# Reading a minibinder interface on a DUF771 protein

The target is a DUF771 domain-containing protein from Lactobacillaceae, or possibly one domain of it: MPRTKLQNQLEFPKVPEFVRPDLYGITWGLSEVSKMVKRDTKFVSKYVLKPNRRVLDVKYGGPVKFPAASNDEKSNAPYKIQAREIAFWIDQNWSKIQGKGWD

The starting design is a 66-residue minibinder: MSREEKIEMTLEMIERSAQMIEGLIVLARQTESSESRRQYIRLMRLSARNIAFNLEELEELERAGQ

Predicted structure:
């Protein structure tokens, strides 16, 4: 079967074992992701995590447990994020997250 | 962030992307799985794109310091 770009977009990639060993077993919330990307937590939630839910949500094999609450911005449920996996994904998608130099 | 801090962060991102490519090359050489090798190559391509992006950011930061 031919390899397609769409299949890779729909599945969270297996994180190679050498990546970020300092983050094994660590759980992050929004604040840690915010520090990594140098953007506030609203930016991270609205422009990084939620638009990529189909890849990132634990329901689809990704590293992010999204809050159970609706789209209500005042939800009190915290994000629970596998740190190593999200850091890998952020690094691999850095240009998309920070803006594009390739349009 | 100051210009100097942005430069350091950008260099760190380039370094991490280069280290990623280096590690992925090792895995690509070792694997007998065509499926795994295709995935490693894809990840290398993404890391290379990030290096290119960050090199452009360095050029812009250099111009801003003139």
């Amino acid at each position: 079967m031919p390899r397609t770009k769409l299949q890779n977009q729909l599945e969270f990639p297996k994180v190679p074992e050498f990546v970020r060993p300092d983050l094994y077993g660590i759980t992050w919330g929004l604040s840690e992701v915010s520090k990594m990307v140098k953007r506030d937590t609203k930016f991270v939630s609205k422009y990084v995590l939620k638009p990529n839910r189909r890849v990132l949500d634990v329901k689809y094999g990704g590293p992010v447990k999204f809050p159970a609450a609706s789209n209500d911005e005042k939800s009190n449920a915290p994000y629970k994020i596998q740190a190593r996996e999200i850091a890998f994904w952020i690094d691999q998608n850095w240009s998309k997250i920070q803006g594009k130099g390739w349009d | 962030m100051s210009r100097e801090e942005k430069i350091e962060m950008t260099l760190e991102m380039i370094e991490r992307s280069a280290q990623m490519i280096e590690g992925l090359i090792v895995l690509a050489r070792q694997t007998e799985s065509s499926e795994s090798r295709r995935q490693y190559i894809r990840l290398m391509r993404l890391s290379a794109r990030n290096i290119a992006f960050n090199l452009e950011e360095l050029e812009e930061l250099e111009r801003a310091g003139q």

The target site combines loop residues, including P16, F18, V19 and W102, with a helical stretch bearing F88, D91, Q92, W94 and S95. The binder meets it with two helices. All structures and binding effects here are computed, not measured.

Each mutant is compared with the template, the best design so far. Substitutions are always in the binder.

## 1. G23R and N50Y

Problem: True or false: G23R with N50Y strengthens predicted binding.

Solution: False; predicted binding gets weaker. In the template, G23 on helix 1 grazes target F18, and N50 on helix 2 hydrogen-bonds to the target backbone at D91, Q92 and S95. The mutant cannot be placed reliably. Either larger side chain may crowd the interface, and the template stays.

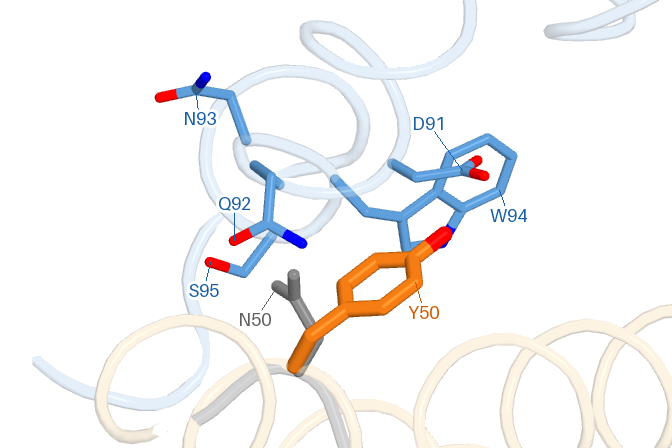
N50Y overlaid on the template's pose near target D91, Q92 and S95, with the old side chain gray, the new one orange and target residues blue. Dashes in these pictures mark polar contacts in a single prediction; a bond that most other predictions lack is treated as absent in the text.

## 2. M20Y

Problem: Will M20Y let the binder engage the target more strongly?

Solution: Yes, more strongly, the prediction says. M20 on helix 1 lies against target F18, V19 and F88. As the pose shifts, Y20 gives up F18, keeps V19 and F88, and both touches and hydrogen-bonds to D91. Tyrosine probably suits this spot because it offers a ring to the nonpolar patch and a hydroxyl to the neighboring acid. This mutant becomes the template.

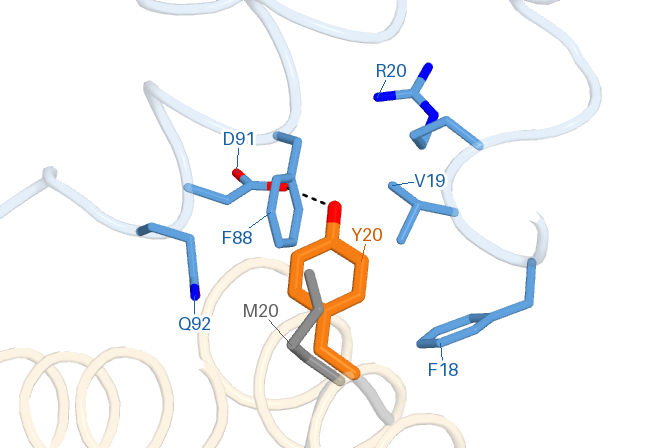
M20Y beside target F18, V19, F88 and D91.

## 3. Y20L and N54D

Problem: How would Y20L with N54D change the interaction?

Solution: It is predicted to weaken it. L20 rests on target F18 and F88 but loses V19 and the bond to D91. On helix 2, N54 brushes target W94, whereas D54 brushes S95. The pose moves, parting binder L43 from F88 and breaking the hydrogen bond from binder S47 to Q92. Losing the hydroxyl is a plausible cause, though N54D may contribute. The template keeps Y20.

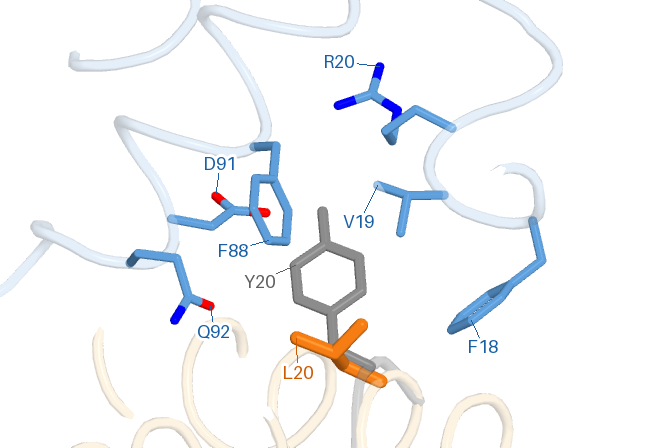
Y20L among target F18, V19, F88 and D91.

## 4. R49H and N50Y

Problem: What is the expected binding outcome of R49H with N50Y?

Solution: Probably greatly diminished binding. Binder R49 has no lasting target contact, while N50 bonds to the backbone of target D91 and Q92. No dependable pose emerges, and neither substitution is kept. Both mutants containing N50Y fare poorly, suggesting that a bulky ring cannot replace this small amide, although N50Y is never tried alone.

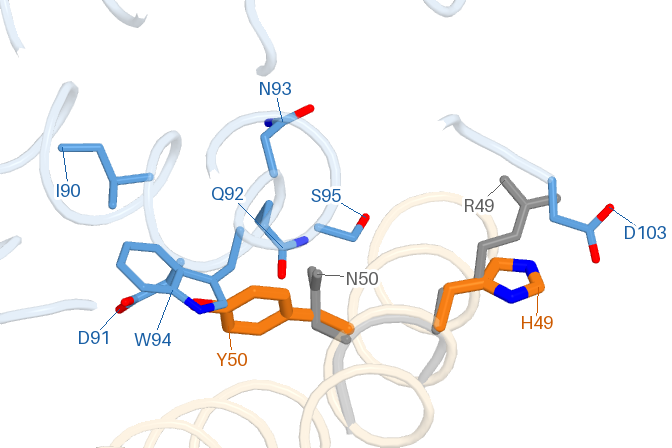
N50Y and R49H overlaid on the template's pose near target D91, Q92 and S95.

## 5. L43Q and E57R

Problem: So if I introduce L43Q and E57R, does predicted binding go down?

Solution: No, it goes up. L43 on helix 2 touches target P16 and F88, and has a backbone hydrogen bond with Q92. Q43 lets go of P16, keeps the rest and adds another hydrogen bond to Q92, as its amide allows. E57 has no regular partner, while R57 just reaches target Q98 and W102. The pose shifts, bringing binder M9 against W102 and binder L46 against Q92. The credit cannot be divided, and both substitutions enter the template.

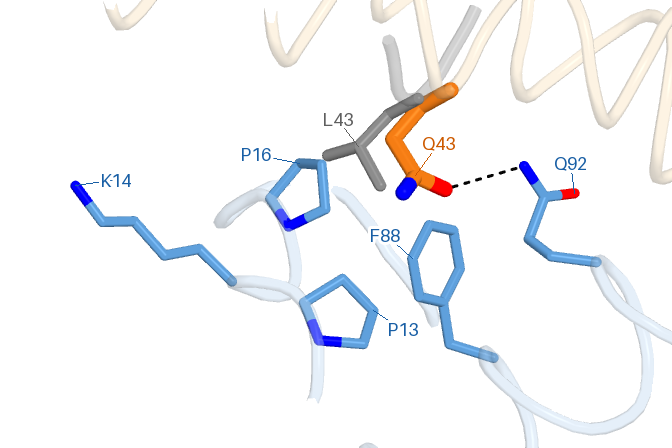
L43Q beside target P16, F88 and Q92.

## 6. M13V and N54Q

Problem: Does the M13V, N54Q mutant still hold onto the target as well as before?

Solution: No, it is predicted to hold on far less well. Binder M13 lies on target W94, which N54 only skims. The mutant's placement is uncertain. Short, branched valine may fail to reach the tryptophan, but the longer Q54 could also interfere. The template is unchanged.

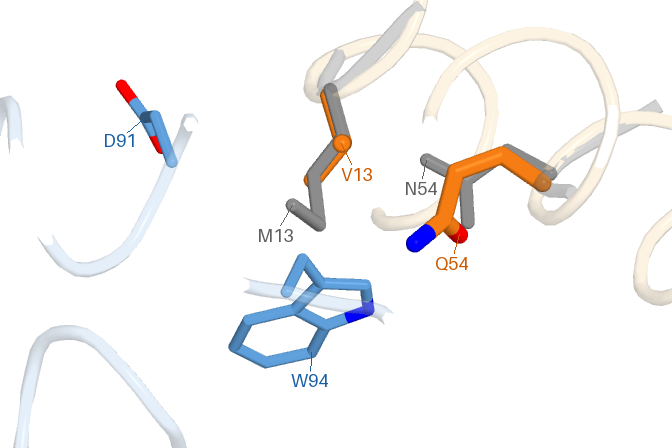
M13V and N54Q overlaid on the template's pose near target D91 and W94.

## 7. R42F and Q43I

Problem: True or false: R42F with Q43I strengthens predicted binding.

Solution: False; predicted binding gets much weaker. F42 finds target L6 where R42 has no stable contact, and binder M13 gains D91. However, I43 keeps only F88, losing the hydrogen bonds to Q92, and binder N50 loses its bond to the S95 backbone. The added packing apparently cannot repay the lost polar contacts. Both substitutions are dropped.

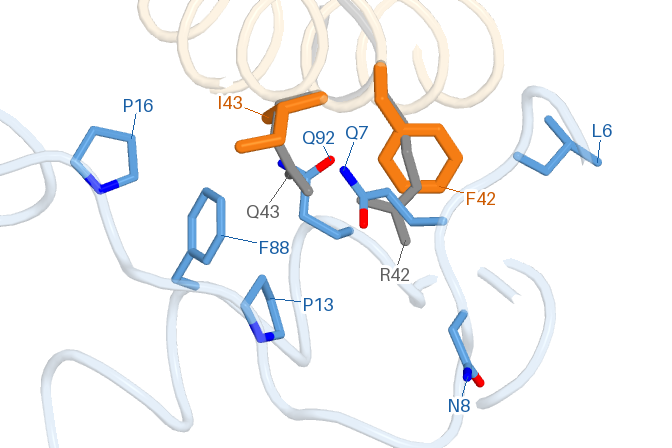
Q43I and R42F with target L6, F88 and Q92.

## 8. L24M and E60R

Problem: Will L24M with E60R let the binder engage the target more strongly?

Solution: Yes, the modelled binding is stronger. L24 on helix 1 touches target F18, while the longer, more flexible M24 spans both P16 and F18. Position 60 makes no sustained target contact as either residue. Fuller coverage of the nonpolar loop is a reasonable explanation, though the charge reversal may also matter. Both join the template.

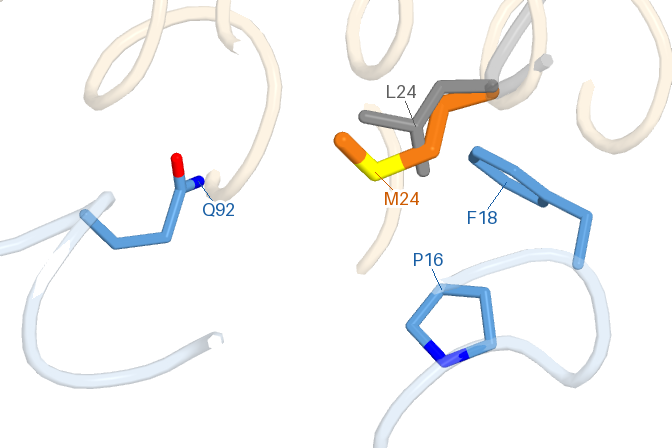
L24M beside target P16 and F18.

## 9. G23A

Problem: How would G23A change the interaction?

Solution: It would weaken it sharply, according to the prediction. G23 hardly meets target F18, whereas A23 sits against P16 and F18. Meanwhile, binder M24 and L27 both lose F18, and L46 loses Q92. The added methyl seems to act as a wedge, keeping larger neighbors from the target. That fits the earlier result with G23R, and the template retains glycine.

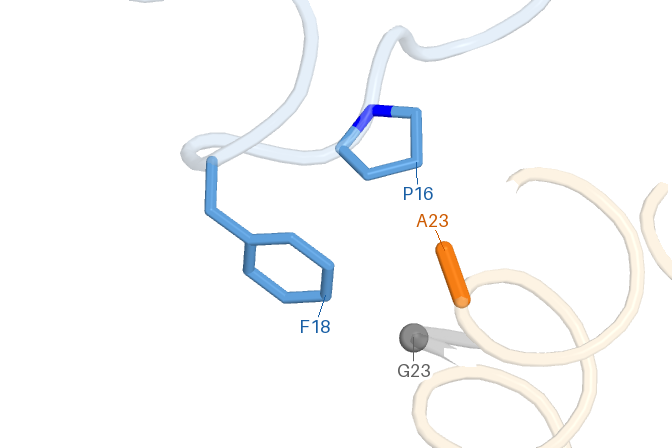
G23A beside target P16 and F18.

## 10. S47G

Problem: What is the expected binding outcome of S47G?

Solution: Probably much diminished binding. S47 on helix 2 hydrogen-bonds to target Q92, and the glycine mutant has no trustworthy pose. Glycine removes the hydroxyl and also tends to loosen helices, so either effect could be responsible. S47 stays.

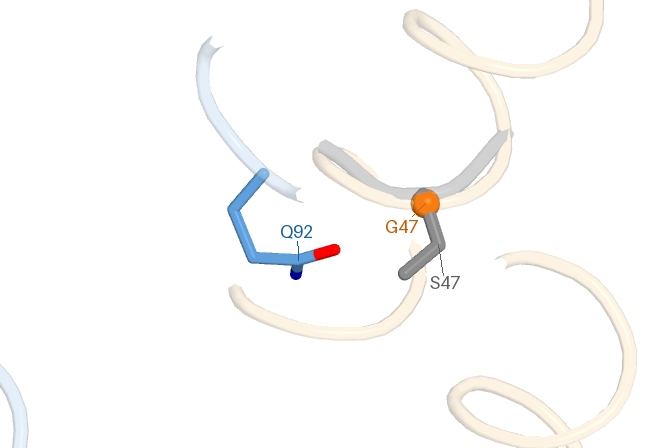
S47G overlaid on the template's pose near target Q92.

## 11. L27D and R42E

Problem: So if I introduce L27D and R42E, does predicted binding go down?

Solution: Yes, it drops steeply. Binder L27 covers target P16 and F18, while R42 has no consistent partner. The mutant's position on the target is unresolved. Putting a charged aspartate against nonpolar rings is the likelier problem, though R42E is not tested separately. Neither is carried forward.

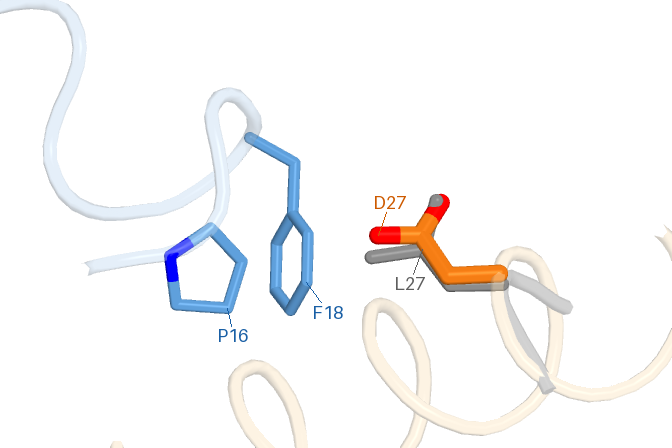
L27D overlaid on the template's pose near target P16 and F18.

## 12. K6L and E35Q

Problem: Does the K6L, E35Q mutant still hold onto the target as well as before?

Solution: No, it is expected to hold on less well. K6 on helix 1 leans on target W102, a contact that L6 fails to maintain. Binder position 35 has no lasting contact either way. Lysine's reach and positive charge may suit the tryptophan ring better than leucine does. The template stands.

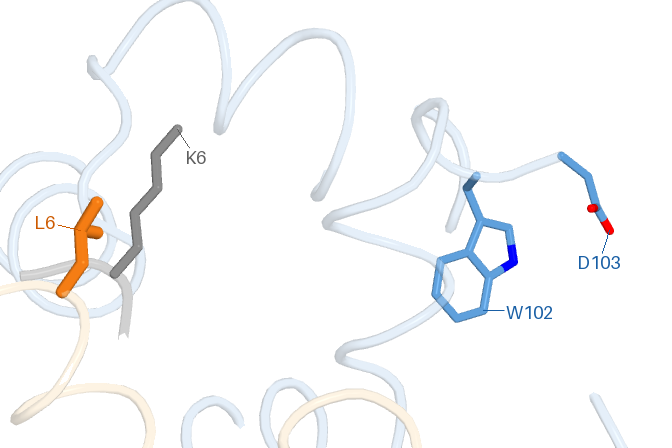
K6L near target W102 and D103.

## 13. R42V and R49N

Problem: True or false: R42V with R49N strengthens predicted binding.

Solution: False; predicted binding is essentially unchanged. Binder position 42 has no steady partner as arginine or valine. R49 only grazes target Q92 and S95, and N49 loses that faint touch. Neither arginine appears essential, but with nothing gained the template remains.

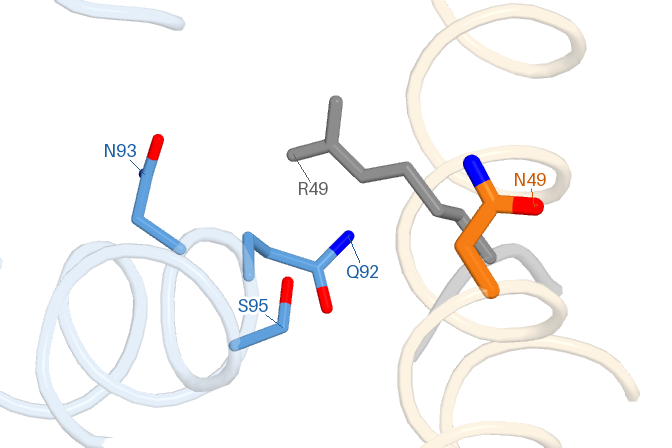
R49N near target Q92 and S95.

## 14. R16V and E35D

Problem: Will R16V with E35D let the binder engage the target more strongly?

Solution: No, far less strongly in the model. R16 on helix 1 rests against target D91 and forms a salt bridge with it, despite the like charge of target R20 nearby. Binder E35 has no regular contact. The mutant yields no reliable pose, most plausibly because valine cannot form the salt bridge. The pair is discarded.

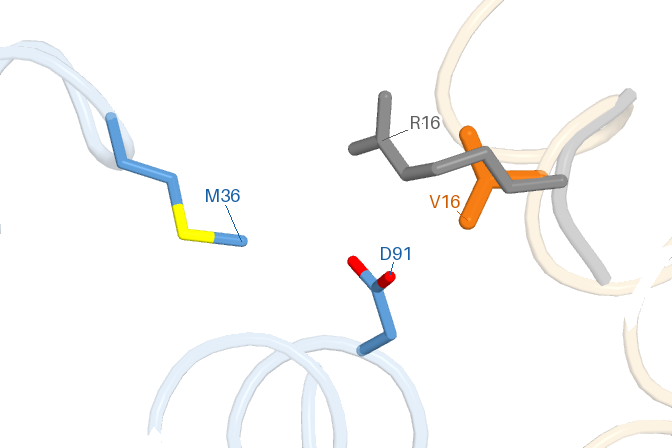
R16V overlaid on the template's pose near target M36 and D91.

## 15. L46A and R57L

Problem: How would L46A with R57L change the interaction?

Solution: It would likely weaken it. On helix 2, A46 still touches target Q92 as L46 does, and L57 still touches W102, which R57 now rests on. However, binder Q43 loses a hydrogen bond to Q92. Leucine may help brace that bond, or arginine may suit the W102 ring better; this mutant cannot separate the two. The template keeps L46 and R57.

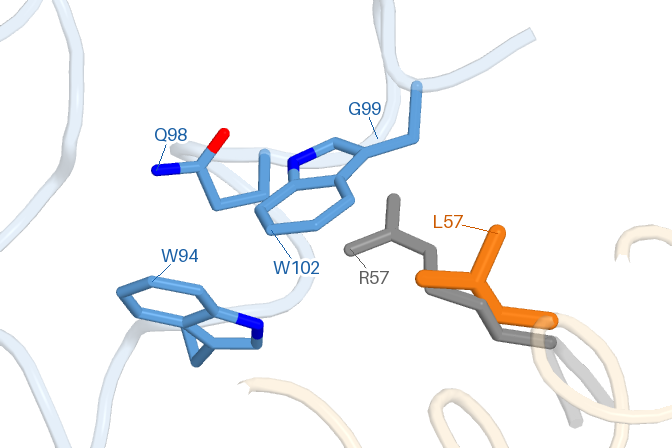
R57L near target W94, Q98 and W102.

## 16. R38Y and F53D

Problem: What is the expected binding outcome of R38Y with F53D?

Solution: Probably diminished binding. Binder position 38 makes no persistent contact before or after. F53 lies against target W94 and S95, whereas D53 keeps S95 and hydrogen-bonds to it but loses W94. Binder L46 also leaves Q92, and binder R49 comes near the like-charged target K96. The new bond seems a poor trade for aromatic packing, and neither substitution is kept.

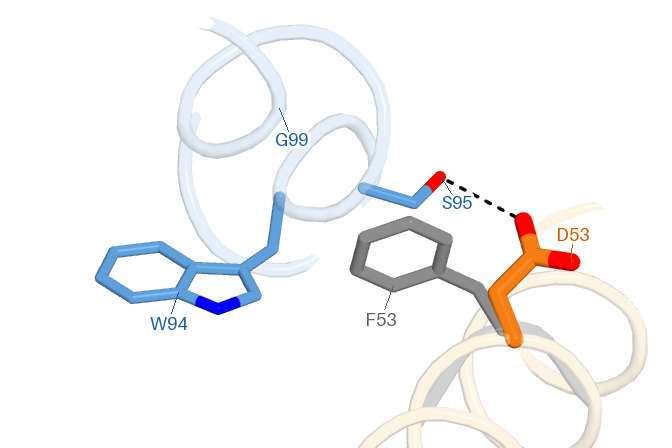
F53D beside target W94 and S95.

## 17. Q19F

Problem: So if I introduce Q19F, does predicted binding go down?

Solution: No, it holds steady. Q19 on helix 1 skims target F18, and F19 settles against it. The contacts do not explain why this closer packing brings no benefit. The template keeps Q19.

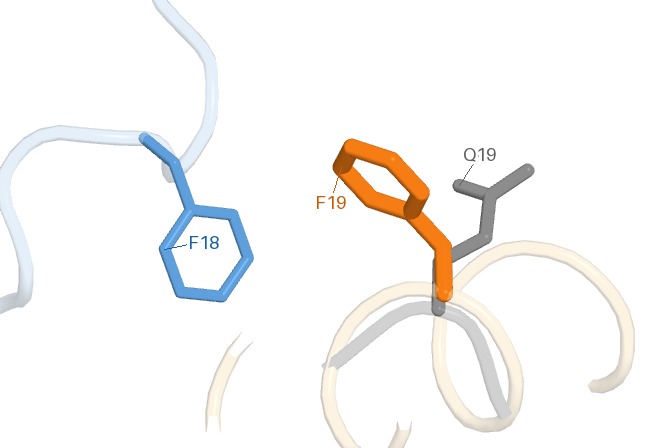
Q19F beside target F18.

## What this target wants

The best design is mutant 8, carrying M20Y, L24M, L43Q, E57R and E60R. Its predicted binding is far better than the starting design's, and its interface is modelled with confidence.

Its sequence is: MSREEKIEMTLEMIERSAQYIEGMIVLARQTESSESRRQYIRQMRLSARNIAFNLERLERLERAGQ

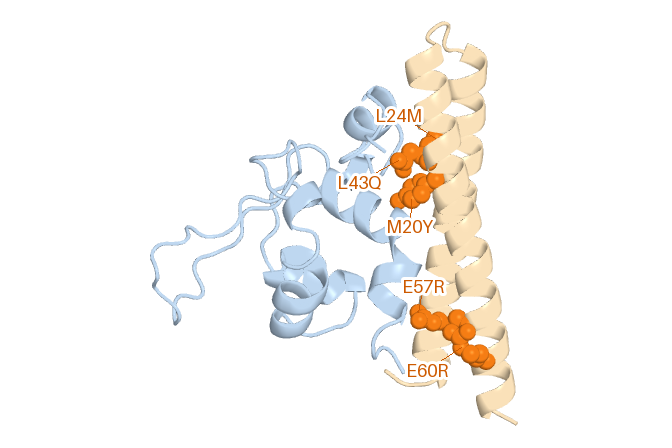
The whole final complex, with the target pale blue, the binder pale orange and side chains that differ from the start as orange spheres.

At the target's P16 and F18 loop, the predictions favor nonpolar cover from binder M24 and L27, with glycine at 23 leaving room for a close approach. Around target D91, they favor a salt bridge from binder R16 and a tyrosine at 20 that hydrogen-bonds while lying on V19 and F88.

Target Q92 and the nearby backbone appear to want polar partners: binder Q43, S47 and N50, with L46 packed alongside. The target's tryptophans seem to prefer long or aromatic side chains, with binder M13 and F53 on W94 and binder K6 and R57 on W102. Binder positions 19, 42 and 49 tolerate at least some changes.

The predictions argue against enlarging G23 or removing the side chain of S47, the clearest warnings because each is tested alone. Paired substitutions also caution against a ring at 50, acids at 27 or 53, and nonpolar replacements that cost the polar contacts with target D91 and Q92.